# Binding a strand edge on a nicotinamide-nucleotide amidohydrolase

This site poses a mixed chemical problem: a β-strand edge offers backbone hydrogen bonds, while the surface beside it combines hydrophobic side chains with charged ones. The target is a nicotinamide-nucleotide amidohydrolase family protein from Methanomassiliicoccales, and the binder is a 64-residue minibinder. Every structure and outcome here comes from computational prediction, with no experiment behind it.

Target: MAASDLQELMLEKGLTLSLAESCTGGMISSSITDRPGSSAYFIGSAITYSNQSKISILGVRPETISEFGAVSRETSVEMALGASRIFDTDISASVTGIAGPDGGSVSKPIGTVWMTVTDGSRCISSVFHFDGNRDDIRTNSANALIDMIIDFVKGVL

Starting binder: MKRRIRINEDITATIEPEGDGLWAHVELRADGKSLPVSAFITDPDLLDIAIARQVRHLERRAAQ

The two are predicted to dock like this:
């Protein structure tokens, strides 16, 4: 699992991490904290499963959700920046998506997942289209976000 | 201005400005199939990272 590679990198660089999770329900945070020593770099996460919790906890604008939806680049950016502000971490990342079995549409089918990684000012956002059932989509999202954080830290910092 | 970059035999990237940022649209075409993935970056210095991540993602999908 990529969580051990993430831990080595973050400790080597002396960087801190926070997360904003939604469809993954805390799986990414759990994967990180399973490893002893993760408290040295992992500060915390917000599991903002509902639209209202994205607004009230992470400061996602209601207009962003109404215009672009909860599963969108715009929402994922605001979630990541919200986590960055709340936890005051060097690196922050977000995930929001449609894990199924319900909730998909033609434009955003089941398996559509938006992710953003930020250092508080610069952002990389990516959309993924994962196959499989709910467990597959959630697990693949967790692995993809961890990899995305690793790539960001290696290439930017 | 839209820009197209050939990454390898099967993979191309299209760079497209939007507002203050850049889209990187990466597509793998092989065996009559097309697999697209996209990322949006707020700083041009992030472009190579975004493309590399997308390429790696598509290569994993294609291998499955």
């Amino acid at each position: 699992m990529a969580a051990s590679d993430l831990q080595e990198l973050m400790l080597e660089k002396g960087l801190t991490l926070s997360l904003a999770e939604s469809c993954t329900g805390g799986m990414i945070s759990s994967s990180i904290t399973d490893r002893p020593g993760s408290s040295a770099y992992f500060i915390g996460s917000a599991i903002t499963y509902s639209n209202q919790s994205k607004i009230s906890i992470l400061g996602v604008r209601p207009e962003t959700i109404s215009e672009f939806g909860a599963v969108s680049r715009e929402t994922s950016v605001e979630m990541a920046l919200g986590a960055s502000r709340i936890f005051d971490t060097d690196i922050s990342a977000s995930v929001t998506g449609i894990a199924g079995p319900d909730g998909g549409s033609v434009s955003k089918p089941i398996g559509t997942v938006w992710m953003t990684v930020t250092d508080g000012s610069r952002c990389i956002s990516s959309v993924f289209h994962f196959d499989g059932n709910r467990d597959d989509i959630r697990t693949n999202s967790a692995n993809a976000l961890i990899d995305m954080i690793i790539d960001f830290v290696k290439g930017v910092l | 201005m839209k820009r197209r970059i050939r990454i390898n035999e099967d993979i191309t990237a299209t760079i497209e400005p939007e507002g203050d940022g850049l889209w990187a649209h990466v597509e793998l075409r092989a065996d009559g199939k097309s697999l697209p993935v996209s990322a949006f970056i707020t700083d041009p210095d992030l472009l190579d990272i975004a493309i590399a991540r997308q390429v790696r993602h598509l290569e994993r999908r294609a291998a499955q």

The binder's fourth strand pairs with the target's Cys123–Val127 stretch, and its helix lies across the target's Ile124, Phe128 and the helix bearing Asp147 and Asp151. Each variant is built on the running best and compared with it.

## The hydrophobic patch and the paired strand

L46Y replaces a binder helix leucine that rests against the target's Ile124 and Phe152. The variant shows reduced predicted binding. No reliable pose emerges, so it is only an inference that tyrosine is too bulky or polar here.

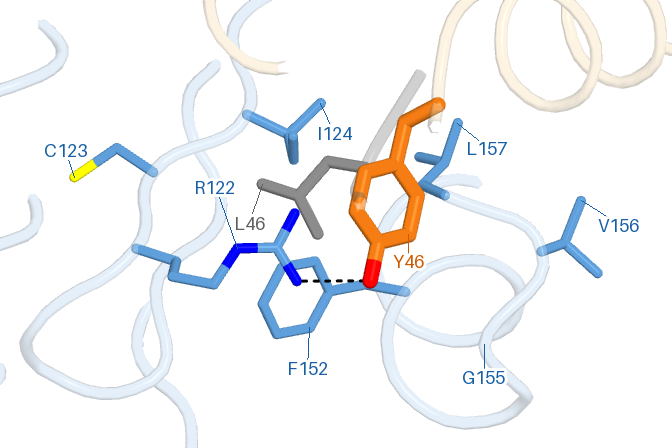
L46Y near target Ile124 and Phe152, with the old side chain gray, the new one orange and target residues blue. Here and below, any dashes link polar atoms that lie close in one sampled model; the text follows the consensus of the predictions, so the two can differ.

V37A shortens a fourth-strand valine that only grazes the target's Ser126 and Val127. This variant shows far better predicted binding and becomes the running best. Ala37 itself just brushes Val127, but the binder's Arg53 now meets Phe128, and its Gln54 and His57 hydrogen-bond to the backbone of Val127 and His129. The smaller side chain may let the helix settle against the target.

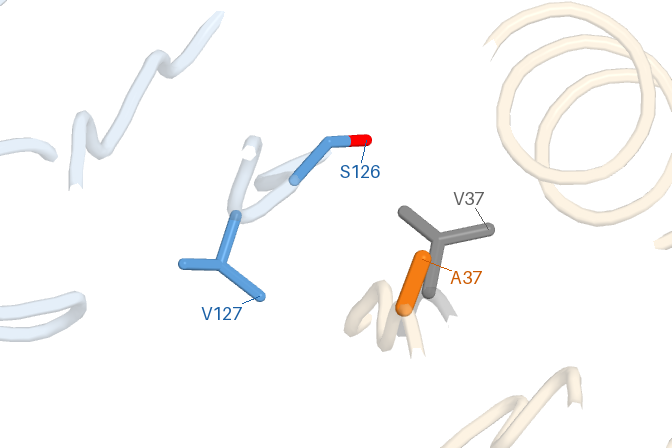
V37A beside target Ser126 and Val127.

## The helix and its charged partners

R53K changes a binder helix arginine that lies against the target's Phe128 and Asp147 and forms a salt bridge with Asp151. The expected effect on affinity is strongly detrimental. Lysine keeps the bridge and the Phe128 contact but trades Asp147 for Met148. Charge alone seems insufficient, and arginine's broad, flat guanidinium group probably suits this spot better.

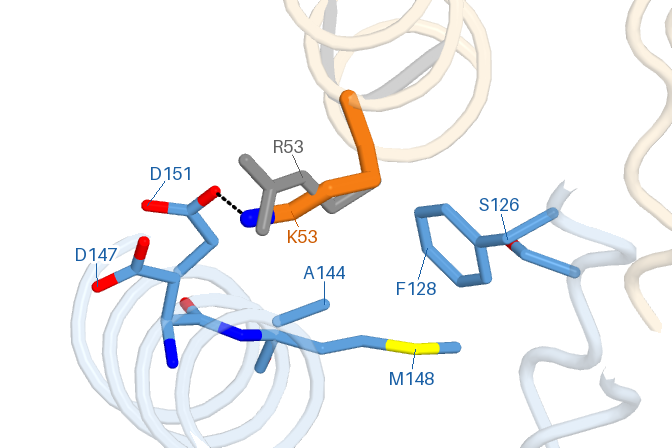
R53K among target Phe128, Asp147, Met148 and Asp151.

R6K with R53Y changes that same arginine and a first-strand one with no steady target contact. The modelled binding is weaker than in the running best. Tyr53 packs broadly and hydrogen-bonds to the target's Ala144 backbone, but the Asp151 salt bridge goes, as do the backbone bonds from binder Gln54 and His57. Position 53 is the likelier cause, though the mutations are not tested separately.

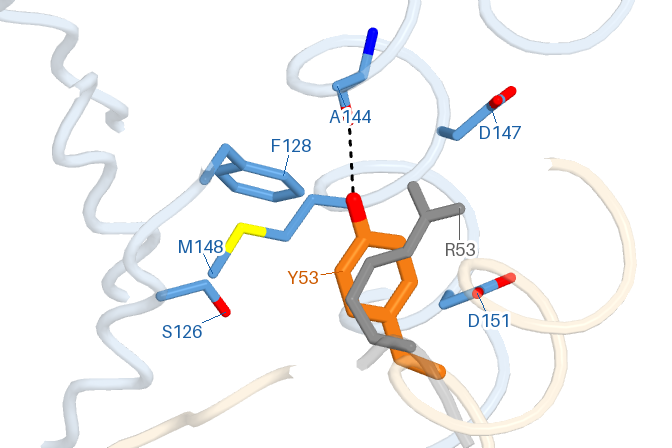
R53Y near target Phe128, Ala144, Asp147 and Asp151.

D45E lengthens a binder helix aspartate that has no steady target contact. It makes predicted binding essentially no different. Glu45 reaches the target's Arg122, while binder Arg60 loses its salt bridge to Asp147, so the gain and loss may cancel.

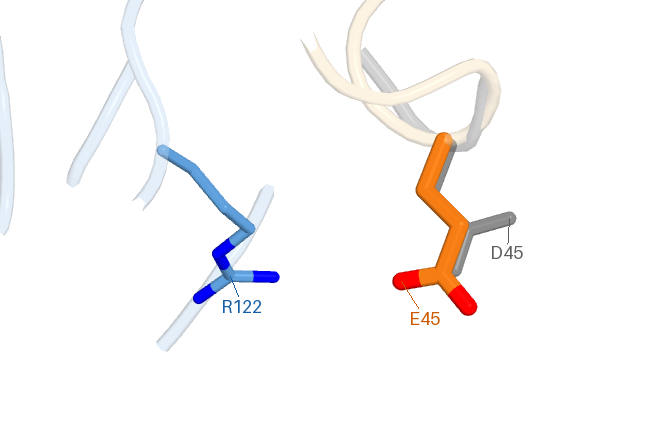
D45E beside target Arg122.

R61E reverses the charge of an arginine late in the binder's helix, which touches the target's His129, hydrogen-bonds to its backbone and pairs with Asp131. The variant shows greatly reduced binding in the model. Glu61 only skims His129, and the backbone bonds from binder Gln54 and His57 vanish. Losing the arginine probably loosens this end of the helix, and Asp131 may also repel the glutamate.

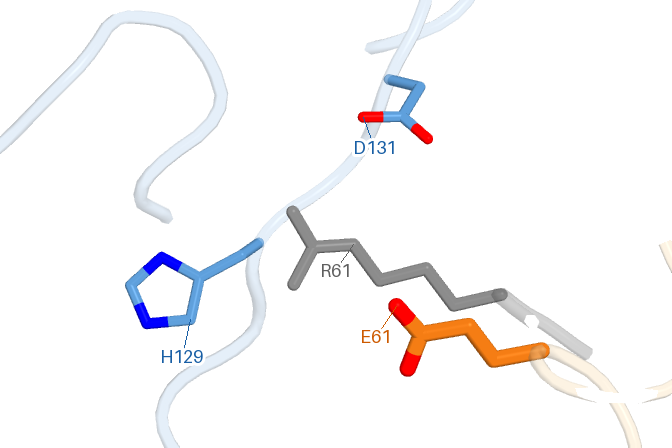
R61E near target His129 and Asp131.

R61L with Q64R makes that position hydrophobic and replaces the binder's terminal glutamine, which brushes the target's Asp131. This variant shows far poorer predicted binding. Leu61 makes no steady contact, Arg64 hardly reaches Asp131, and the same two backbone bonds disappear. The resemblance to R61E suggests that losing Arg61 is the main cost, and that a nearby positive charge is no substitute.

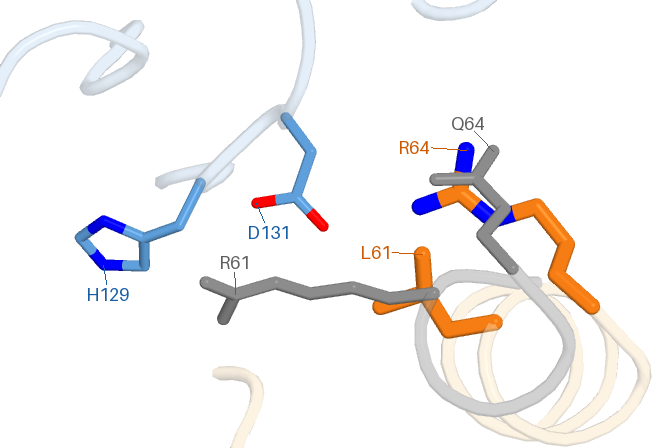
R61L and Q64R with target His129 and Asp131.

## Where strand and helix meet the target

I41T with Q54M changes a binder strand isoleucine lying on the target's Ile124 and a helix glutamine that hydrogen-bonds to Ser126 and the Val127 backbone. The computed effect on affinity is severely detrimental. Thr41 keeps the Ile124 contact and bonds to the Cys123 backbone, but binder Thr42 loses its bonds there, and Met54 merely grazes Phe128. Disturbed strand pairing, the missing glutamine amide, or both could be responsible.

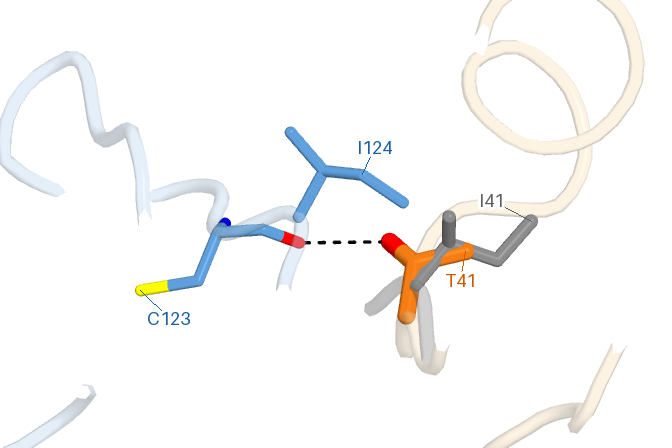
I41T beside target Cys123 and Ile124.

I49A trims a binder helix isoleucine that sits against the target's Ile124, Asp151 and Gly155. Predicted binding is weaker than in the running best. Alanine makes no steady contact, so the likely cost is lost hydrophobic packing.

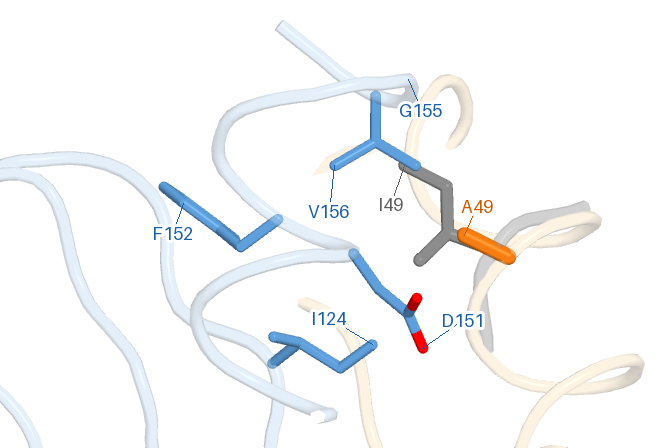
I49A near target Ile124, Asp151 and Gly155.

V26I with S38E changes a third-strand valine with no steady target contact and a fourth-strand serine whose backbone pairs with the target's Val127. The pair makes predicted binding stronger, and this variant becomes the running best. Ile26 stays off the target and Glu38 keeps the same backbone bond. Elsewhere, binder Arg53 gains a salt bridge to Asp147 as Arg60 loses one, and Gln54 lets go of Ser126. The benefit may be indirect and cannot be assigned to either mutation.

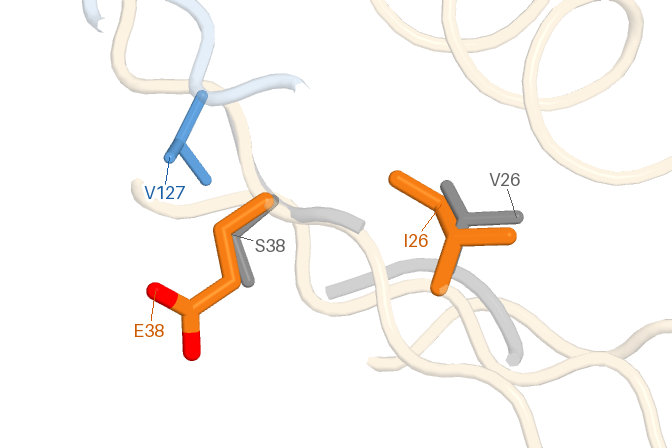
S38E and V26I, shown with target Val127.

## The loop and the edges of the interface

T42Y enlarges the binder's loop threonine, whose backbone and side chain both hydrogen-bond to the target's Cys123 backbone. The variant shows sharply reduced predicted binding. Tyr42 bonds to Arg73 instead, both Cys123 bonds are lost, and binder Leu46 leaves Phe152. The ring probably cannot fit where threonine secures the end of the strand pairing.

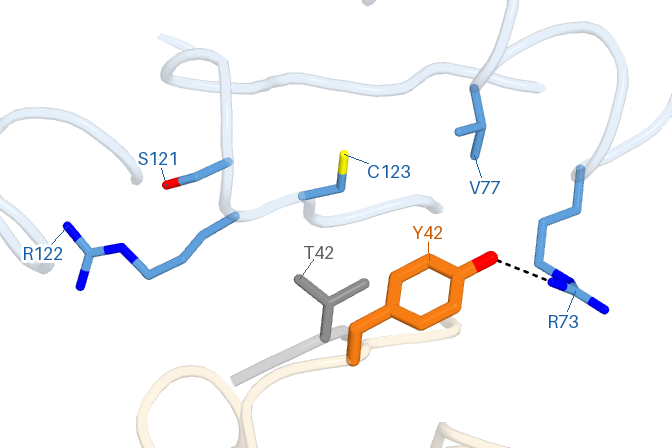
T42Y near target Arg73, Arg122 and Cys123.

H57Y replaces a binder helix histidine that contacts the target's Phe128, His129 and Phe130 and hydrogen-bonds to the His129 backbone. This variant shows roughly unchanged binding in the model, and the histidine stays. Tyrosine retains the Phe128 contact and the hydrogen bond, which suggests either polar ring can do the essential job.

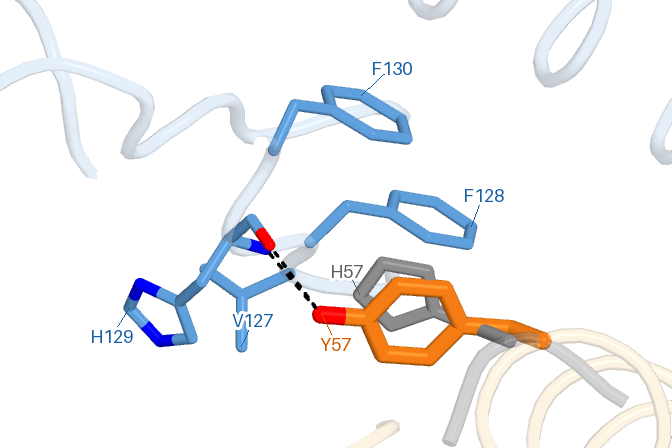
H57Y beside target Phe128, His129 and Phe130.

R53I with H57Y repeats that swap and removes the binder arginine now bridging the target's Asp147 and Asp151. The predicted effect on affinity is strongly detrimental. The model cannot place this binder with confidence. Since H57Y alone is neutral, R53I is the probable cause, plausibly because isoleucine offers nothing to either carboxylate.

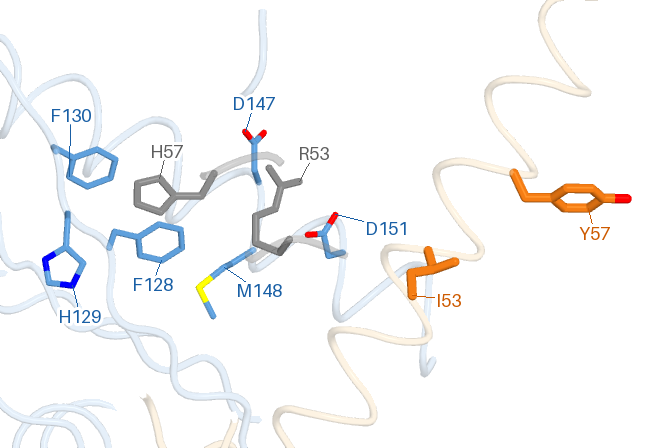
R53I and H57Y laid onto the earlier design's pose, near target Phe128, His129, Asp147 and Asp151.

P36G with T42S changes a fourth-strand proline that grazes the target's His129 and the loop threonine bonded to Cys123. Modelled binding is weaker than in the running best. Gly36 still brushes His129 and Ser42 keeps both hydrogen bonds, so the contacts do not explain the drop.

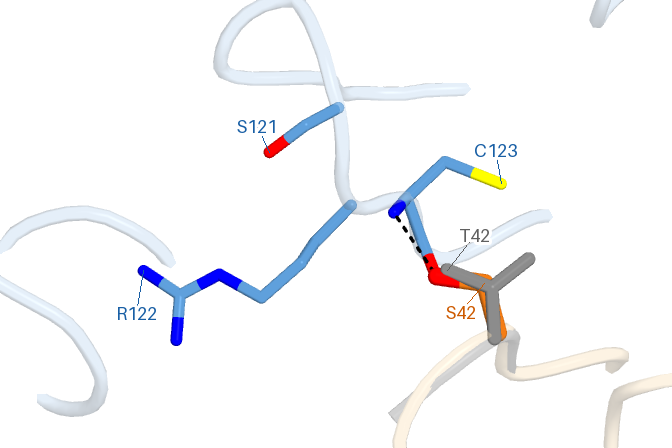
T42S near target Ser121, Arg122 and Cys123.

H25D puts an acid in place of a third-strand binder histidine with no steady target contact. It makes predicted binding weaker. The contacts offer no explanation, though aspartate's poor fit to β-strands could affect the binder's own fold.

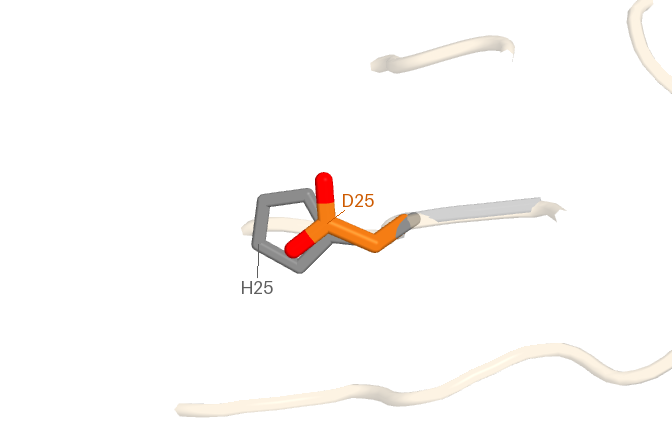
H25D, with no target residue close enough to be drawn.

P36G alone removes the binder proline that skims the target's His129. The variant shows about the same predicted binding and is not kept. Glycine makes the same faint contact, although binder Arg61 loses its Asp131 salt bridge. This points to T42S in the earlier pair, perhaps because threonine's branched side chain steadies the loop.

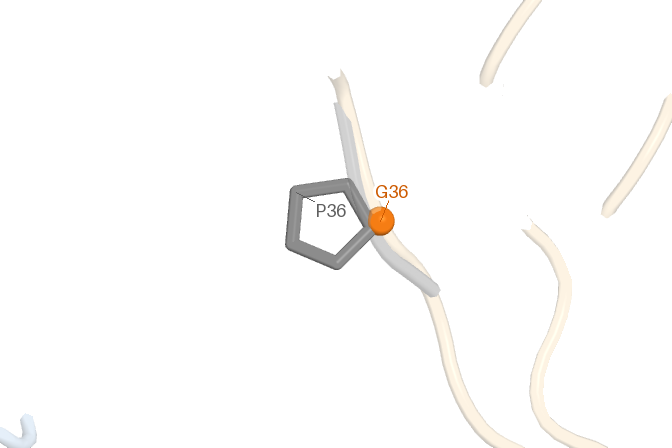
P36G, with no target residue near enough to appear.

## What this target wants

The overall best design carries V26I, V37A and S38E. It has a confidently modelled interface and is predicted to bind far better than the starting design.

Final binder: MKRRIRINEDITATIEPEGDGLWAHIELRADGKSLPAEAFITDPDLLDIAIARQVRHLERRAAQ

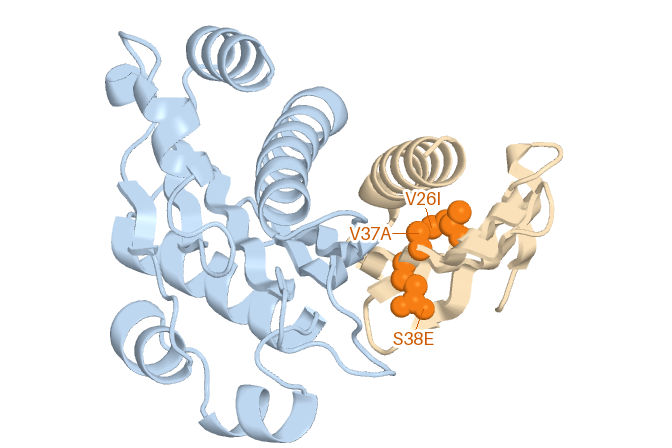
The final complex, with the target pale blue, the binder pale orange and the side chains that differ from the start as orange spheres.

The predictions favor a binder that pairs its backbone with the target's Cys123, Ser125 and Val127 through positions 42, 40 and 38, with a small alanine at 37 and threonine at 42. Ile26 and Glu38 are supported only as a pair. Along the binder's helix, they favor aliphatic Leu46 and Ile49 over the target's Ile124, Arg53 between Asp147 and Asp151, and Arg61 at His129 and Asp131. Position 57 accepts histidine or tyrosine against Phe128, and Ile41 and Gln54 are best retained, though they were only changed together.

The predictions argue against tyrosine at 42 or 46, shrinking 42 or 49, aspartate at 25, and replacing Arg53 or Arg61. Even lysine at 53 falls short, and a new salt bridge at the rim brings no computed gain by itself.